Scientist: The target is a BAR domain-containing protein from a Deltaproteobacteria bacterium: MSERMKMLKEVAICADKFPKKTESLGGIATEAFGNKHKAQIKSLENIANTALKVSDVLDYIKRQTGKSEQDKRWKSKQLGERLLNEIREHLKKDRDTVCKRLNITAEENHLEVYLLLIREFVRQVVIHYEYEISKL

The starting binder is an 89-residue minibinder: SREELKKELKENKKEVKKIYKDAIEALNDNSELIKEFREFLIGLPPPMINEVKELVKEVKDASPEEIKDQIEDLKDIKKEFKKLFKKLQ

Computed backbone of the complex, before any changes:
């Protein structure tokens, strides 16, 4: 199994543990955006898949949160801050766990694992958002 | 290659033209929103095409104010994608 395939497998194992949080955040996103602002949360996934740096994903969330009115959209139940915290704290720890298991020491490979985890986490949040929206 | 890029840009323009025709039909006589939507579609980044298609499907069931809010959201996102594409160049 190639080193890249091992990395993708370990990321998938971590991602199987995301659903409790991604379901909760997806539900919060449904309340925050409804059908009127679905582009804001769906574009988070497109940004995560397009970005080459973690800071690009974080900056998108920060800018959208800064533009939001109090208790609306990205500020509804602190959605933006919750997403920033998940990326900065929990996914960073998951990155370190994956890198330790695979004996990855190079910083650029740490960054790649981190981006893969962020993309998977965001993908799940958007899936749960879309699922909950479909019930309305 | 240059020919592959040229083909992708042609296909993108074709999809945008179809989106605009569908939007005109859905917006009916709302000339202000039609003008705003046309201006927005100029230079639309390819990753946004599916999101804009979804907006057009919802236009006939949404109020003009809801449509305007969604267009404003997409304008902000368009700026974000343009920043990312410049970094990839």

Where do they meet?

Colleague: Binder helices 3 and 4 lie against a mostly helical, lysine-rich surface spanning target Lys36 to Lys67. All structures and outcomes here are computed, so experiments could tell a different story.

Scientist: On helix 3, binder Glu58 forms a salt bridge with target Lys38; on helix 4, Phe81 rests against target Asn46 and Ile47. Would I regret ordering Glu58 to Phe with Phe81 to Asn?

Colleague: Probably; predicted binding gets worse, with no reliable pose. Losing both a charge pair and an aromatic contact may explain it.

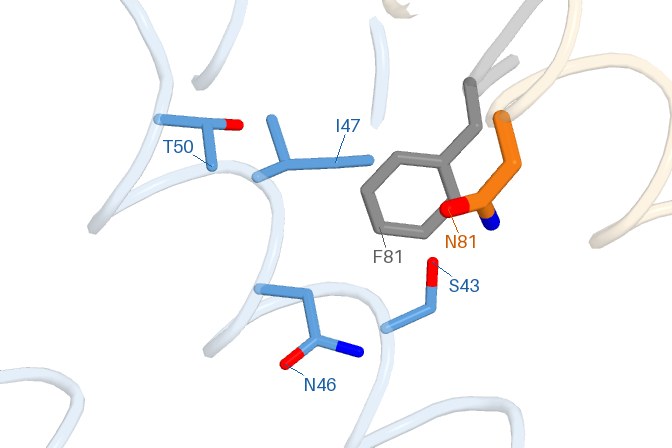
Phe81 to Asn near target Asn46 and Ile47, with the old side chain gray, the new orange and target residues blue. These views use one predicted model apiece and draw its polar contacts as dashes; a bond that most other predictions lack is treated as absent in the text.

Scientist: Binder Asp73 hydrogen-bonds to target His37 and Gln40, while Leu84 touches target Ile47, Thr50 and Asp56. Would you expect Asp73 to Tyr with Leu84 to Asp to destabilise the complex?

Colleague: Yes, it likely does, and the binder's placement becomes uncertain. Tyrosine may crowd a compact polar site, and the new aspartate could repel target Asp56.

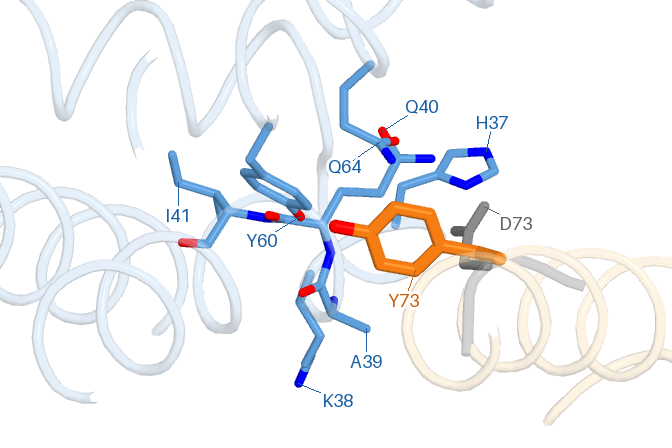
Asp73 to Tyr near target His37 and Gln40.

Scientist: Binder Ile77, one turn past Asp73, lies against target Ala39 and Ser43. True or false: Asp73 to Thr with Ile77 to His weakens binding.

Colleague: True, as predicted, and no clear pose emerges. Threonine may miss aspartate's hydrogen bonds, or histidine may fit the small target residues poorly.

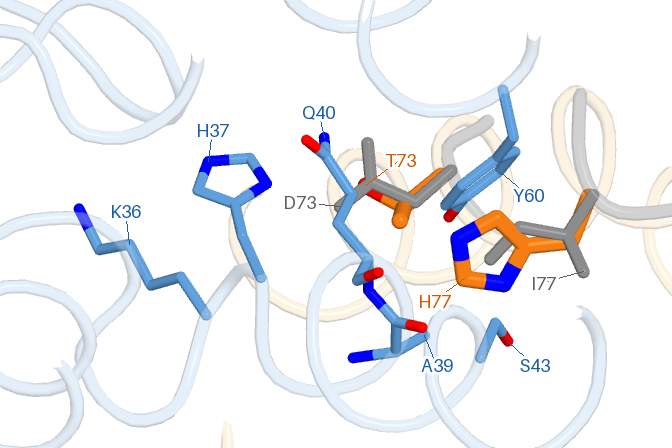
Asp73 to Thr and Ile77 to His near target His37, Ala39, Gln40 and Ser43.

Scientist: Binder Asp76 pairs with target Lys67, and Glu80 with target Arg63 while touching Tyr60. Where does Asp76 to Tyr with Glu80 to Met stand?

Colleague: Behind the starting design in predicted binding, without a dependable pose. Removing both acids presumably leaves that basic patch unpartnered.

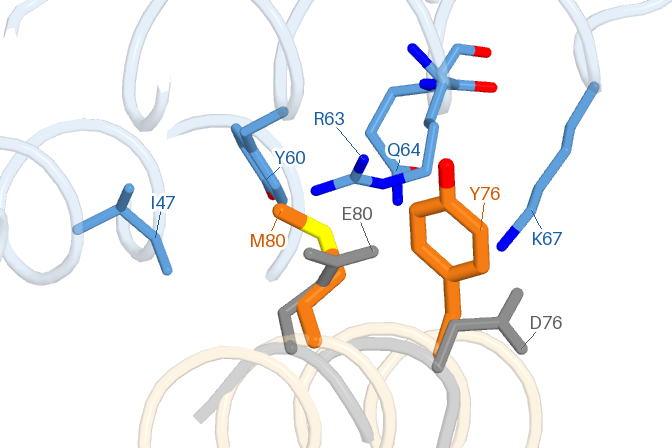
Asp76 to Tyr and Glu80 to Met near target Tyr60, Arg63 and Lys67.

Scientist: On helix 3, binder Glu51 hydrogen-bonds to target Ser43 and Asn46. Near helix 4's end, Leu88 touches target Leu52. Would I regret Glu51 to Phe with Leu88 to Asn?

Colleague: No, predicted binding improves greatly, and this becomes the working design. Phe51 spreads across target Ala39, Lys42, Ser43 and Asn46, while Asn88 hydrogen-bonds to target Lys53 and Asp56. Binder Glu58 also gains a salt bridge to target Lys42, though some helix 4 contacts lapse. The ring plausibly buries more helix surface, but neither mutation can take sole credit.

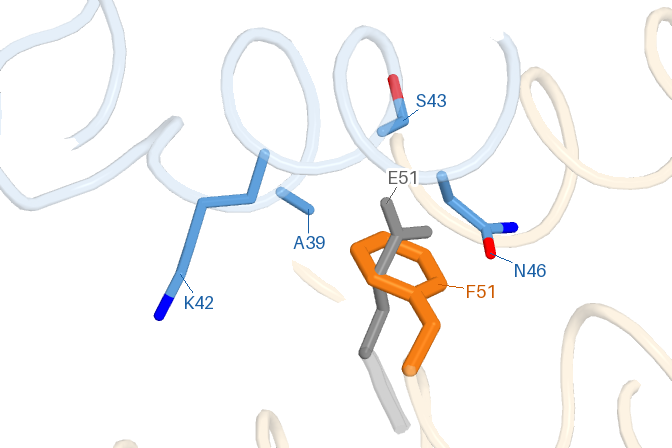
Glu51 to Phe against target Ala39, Lys42, Ser43 and Asn46.

Scientist: Binder Glu58 now pairs with target Lys38 and Lys42 but sits near Glu130, and binder Lys83 grazes target Arg63. Would Glu58 to Asn with Lys83 to Gln destabilise the complex?

Colleague: No, stability likely stays about the same, and we keep the working design. Asn58 has no lasting target contact, while Gln83 hydrogen-bonds to target Arg63. That bond and reduced like-charge repulsion may offset the lost salt bridges.

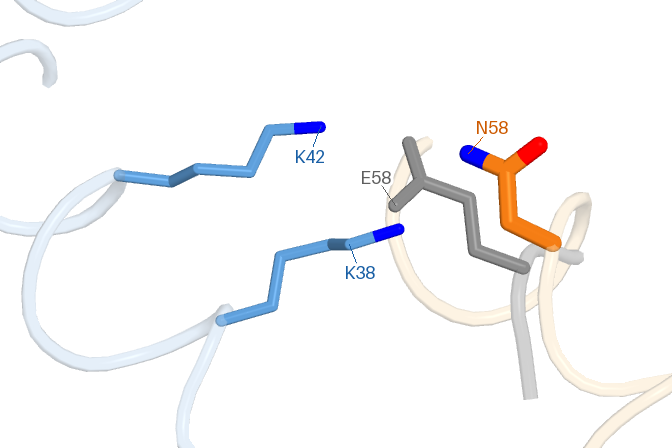
Glu58 to Asn near target Lys38 and Lys42.

Scientist: Binder Asp76 engages target Gln64 and Lys67, and Ile77 still covers target Ala39 and Ser43. True or false: Asp76 to Trp with Ile77 to Met weakens binding.

Colleague: True, predicted binding is far weaker and the pose is unresolved. Tryptophan cannot form the salt bridge, and flexible methionine may fit less snugly than isoleucine.

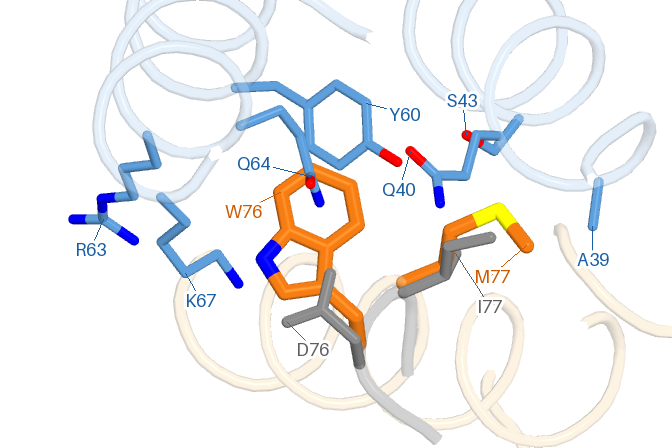
Asp76 to Trp and Ile77 to Met near target Ala39, Ser43, Gln64 and Lys67.

Scientist: Where does Asp73 to Asn with Asp76 to Glu stand? Those binder aspartates hydrogen-bond to target His37 and Gln40, and to target Gln64, respectively.

Colleague: Far behind the working design in predicted binding, with no trustworthy placement. Even these conservative changes seem costly, suggesting that charge at 73, length at 76, or both matter.

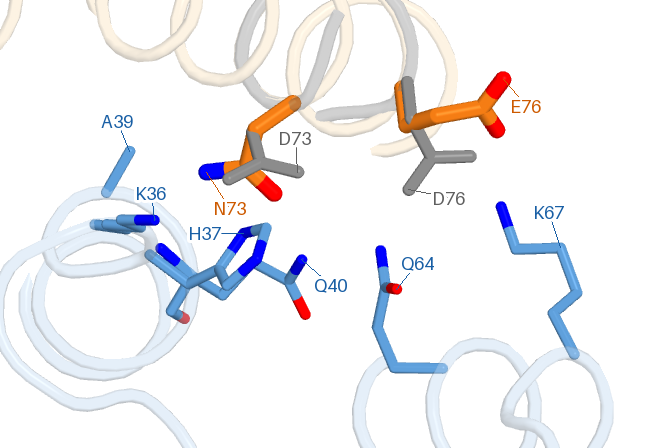
Asp73 to Asn and Asp76 to Glu near target His37, Gln40, Gln64 and Lys67.

Scientist: Binder Phe81 now touches target Ile47 and Thr50, and Asn88 bonds to target Lys53 and Asp56. Would I regret Phe81 to Thr with Asn88 to Tyr?

Colleague: Probably; predicted binding worsens. Thr81 hydrogen-bonds to target Asn46, while Tyr88 contacts target Ala51 and Leu52 and bonds to Asp56 and the Leu52 backbone. These gains may not repay the lost ring against target Ile47.

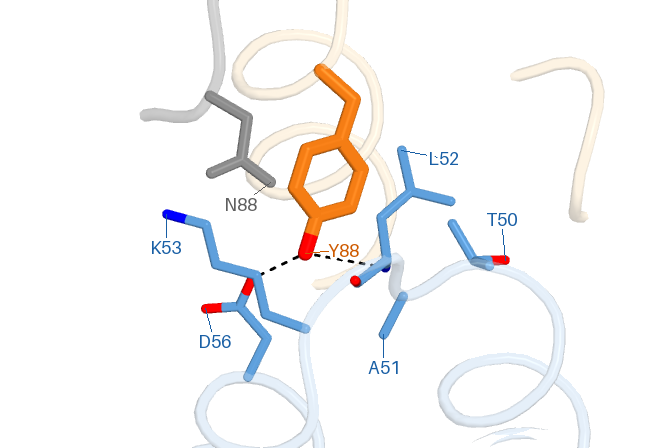
Asn88 to Tyr near target Ala51, Leu52, Lys53 and Asp56.

Scientist: Binder Glu80 pairs with target Arg63 and Lys67, and neighbouring-turn Phe85 leans on target Thr50. Would Glu80 to Asn with Phe85 to Thr destabilise the complex?

Colleague: Yes, likely severely, leaving the pose in doubt. Short, neutral asparagine cannot replace those salt bridges, and threonine probably covers less surface.

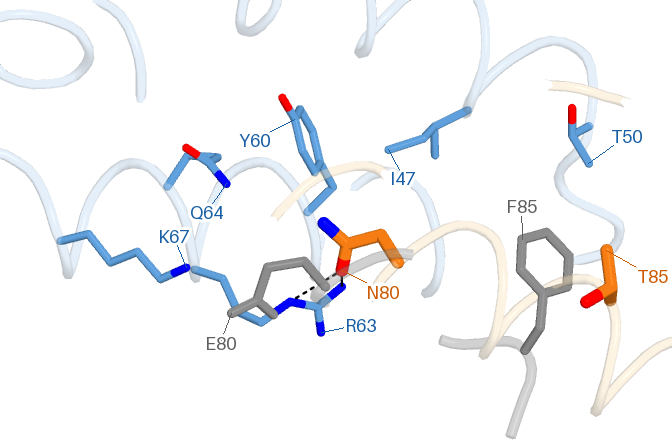
Glu80 to Asn and Phe85 to Thr near target Thr50, Arg63 and Lys67.

Scientist: Binder Glu58 still meets target Lys38 and Lys42, and Ile77 target Ala39 and Ser43. True or false: Glu58 to Asp with Ile77 to Met weakens binding.

Colleague: True, by a wide predicted margin, with no settled pose. Met77 appears in two much weaker designs, which makes it suspect, though it is never tested alone.

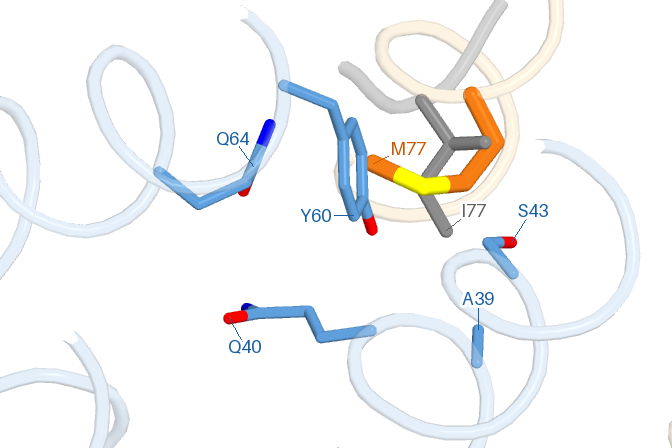
Ile77 to Met near target Ala39, Gln40 and Ser43.

Scientist: On helix 3, binder Pro47 touches target Thr50. Where does Pro47 to Gln stand, combined with Asp73 to Thr opposite target His37 and Gln40?

Colleague: Far behind in predicted binding, and the binder cannot be placed reliably. Every design replacing Asp73 has fallen back, so its hydrogen bonds look important, though another mutation always comes along.

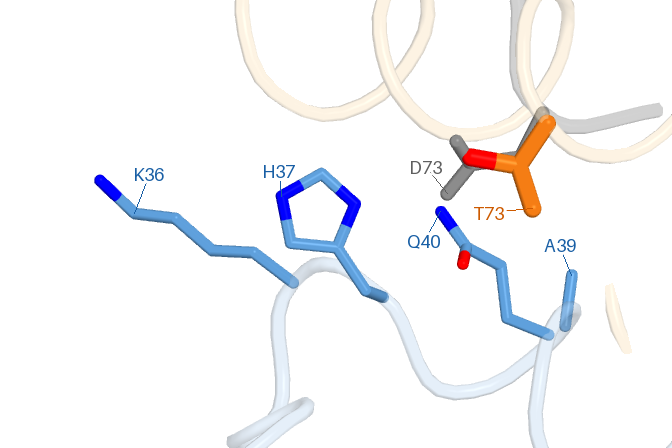
Asp73 to Thr near target His37 and Gln40.

Scientist: Binder Phe81 contacts target Ile47 and Thr50, and Leu84 contacts target Ile47, Asp56 and Tyr60. Would I regret Phe81 to His with Leu84 to Ile?

Colleague: No, predicted binding improves, making this the working design. His81 hydrogen-bonds to target Asn46 and, unlike threonine, stays against Ile47. Ile84 keeps target Ile47 and Asp56, and binder Pro47 gains a backbone bond to target Asn46. A polar ring may suit this mixed surface, although Ile84 could contribute too.

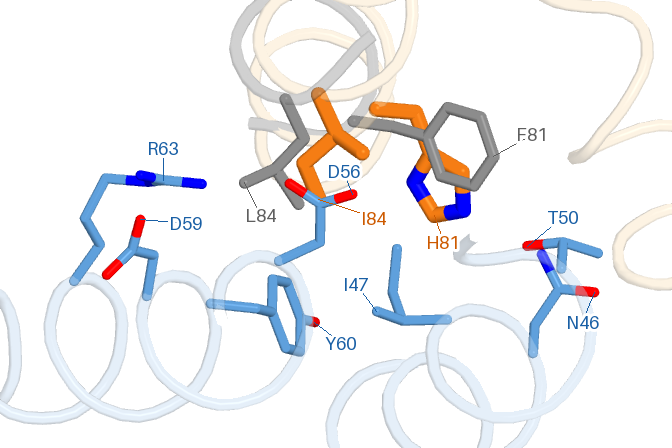
Phe81 to His and Leu84 to Ile near target Asn46, Ile47 and Asp56.

Scientist: Besides that bond, binder Pro47 touches target Thr50, while Asp69 on helix 4 meets target Lys36 and His37. Would Pro47 to Asn with Asp69 to Gln destabilise the complex?

Colleague: No, it is likely stabilised, and both mutations join the working design. Asn47 keeps the backbone bond and Gln69 the same neighbours. Binder Ile77 gains target Gln40 and Asn88 gains target Leu52, but other contacts disappear, so the cause is unclear.

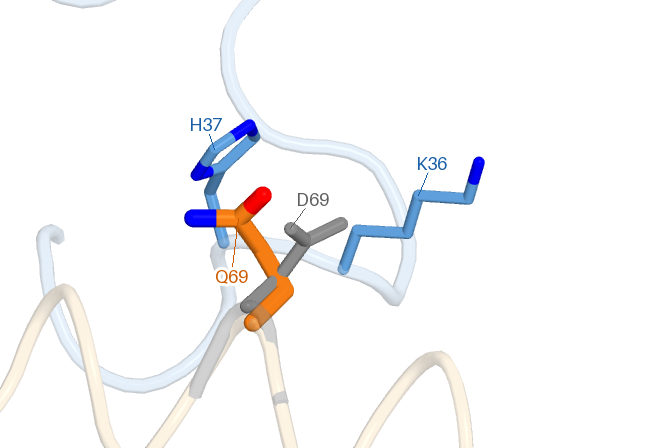
Asp69 to Gln beside target Lys36 and His37.

Scientist: On helix 3, binder Met48 only brushes target Asn46, while Gln69 rests on target Lys36 and His37. True or false: Met48 to Phe with Gln69 to Leu weakens binding.

Colleague: True, predicted binding drops sharply. Both new residues keep the old contacts, but binder Asn47 loses its backbone bond and Asp76 its packing against target Lys67. Phenylalanine might shift helix 3, or leucine might suit its polar neighbours poorly.

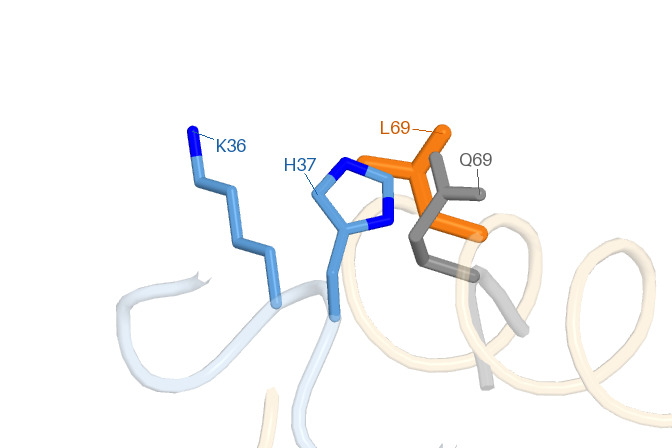
Gln69 to Leu beside target Lys36 and His37.

Scientist: Binder Asn30 sits in a loop without steady target contact. Where does Asn30 to Gln stand, combined with Gln69 to Glu beside target Lys36 and His37?

Colleague: Behind the working design in predicted binding. Contacts at both positions are unchanged and don't explain the decline.

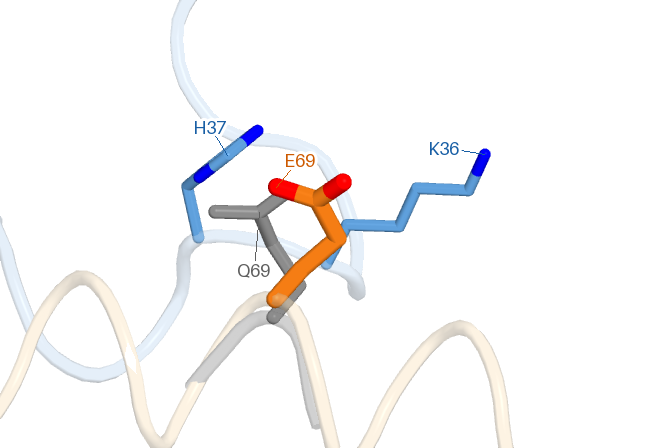
Gln69 to Glu beside target Lys36 and His37.

Scientist: Which design is best overall?

Colleague: The one carrying Pro47 to Asn, Glu51 to Phe, Asp69 to Gln, Phe81 to His, Leu84 to Ile and Leu88 to Asn. Its modelled interface is confident, and its predicted binding far exceeds the start: SREELKKELKENKKEVKKIYKDAIEALNDNSELIKEFREFLIGLPPNMINFVKELVKEVKDASPEEIKQQIEDLKDIKKEHKKIFKKNQ

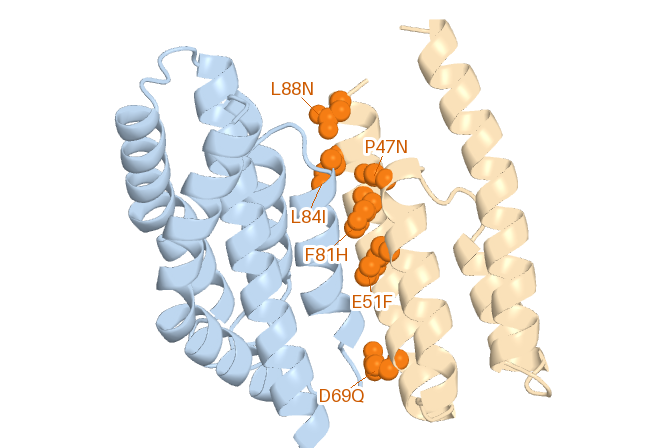
The final complex, with the target pale blue, the binder pale orange and mutated side chains as orange spheres.

Scientist: So what does this target want?

Colleague: The predictions favor a compact hydrophobic contact framed by well-matched polar groups, though paired mutations leave individual roles inferred. Binder Phe51 and Ile77 cover target Ala39 and Ser43. His81 and Ile84 cover target Ile47, with the histidine also bonding to Asn46. Binder Asp73 serves target His37 and Gln40, while Asp76 and Glu80 balance target Lys67 and Arg63. At the binder's edges, neutral amides at 47, 69 and 88 are favored, and Glu58 appears more negotiable.

The predictions argue against replacing the acids at 73, 76 and 80, even conservatively, or placing methionine or histidine at 77, a small polar residue at 81, or an acid at 84 facing target Asp56.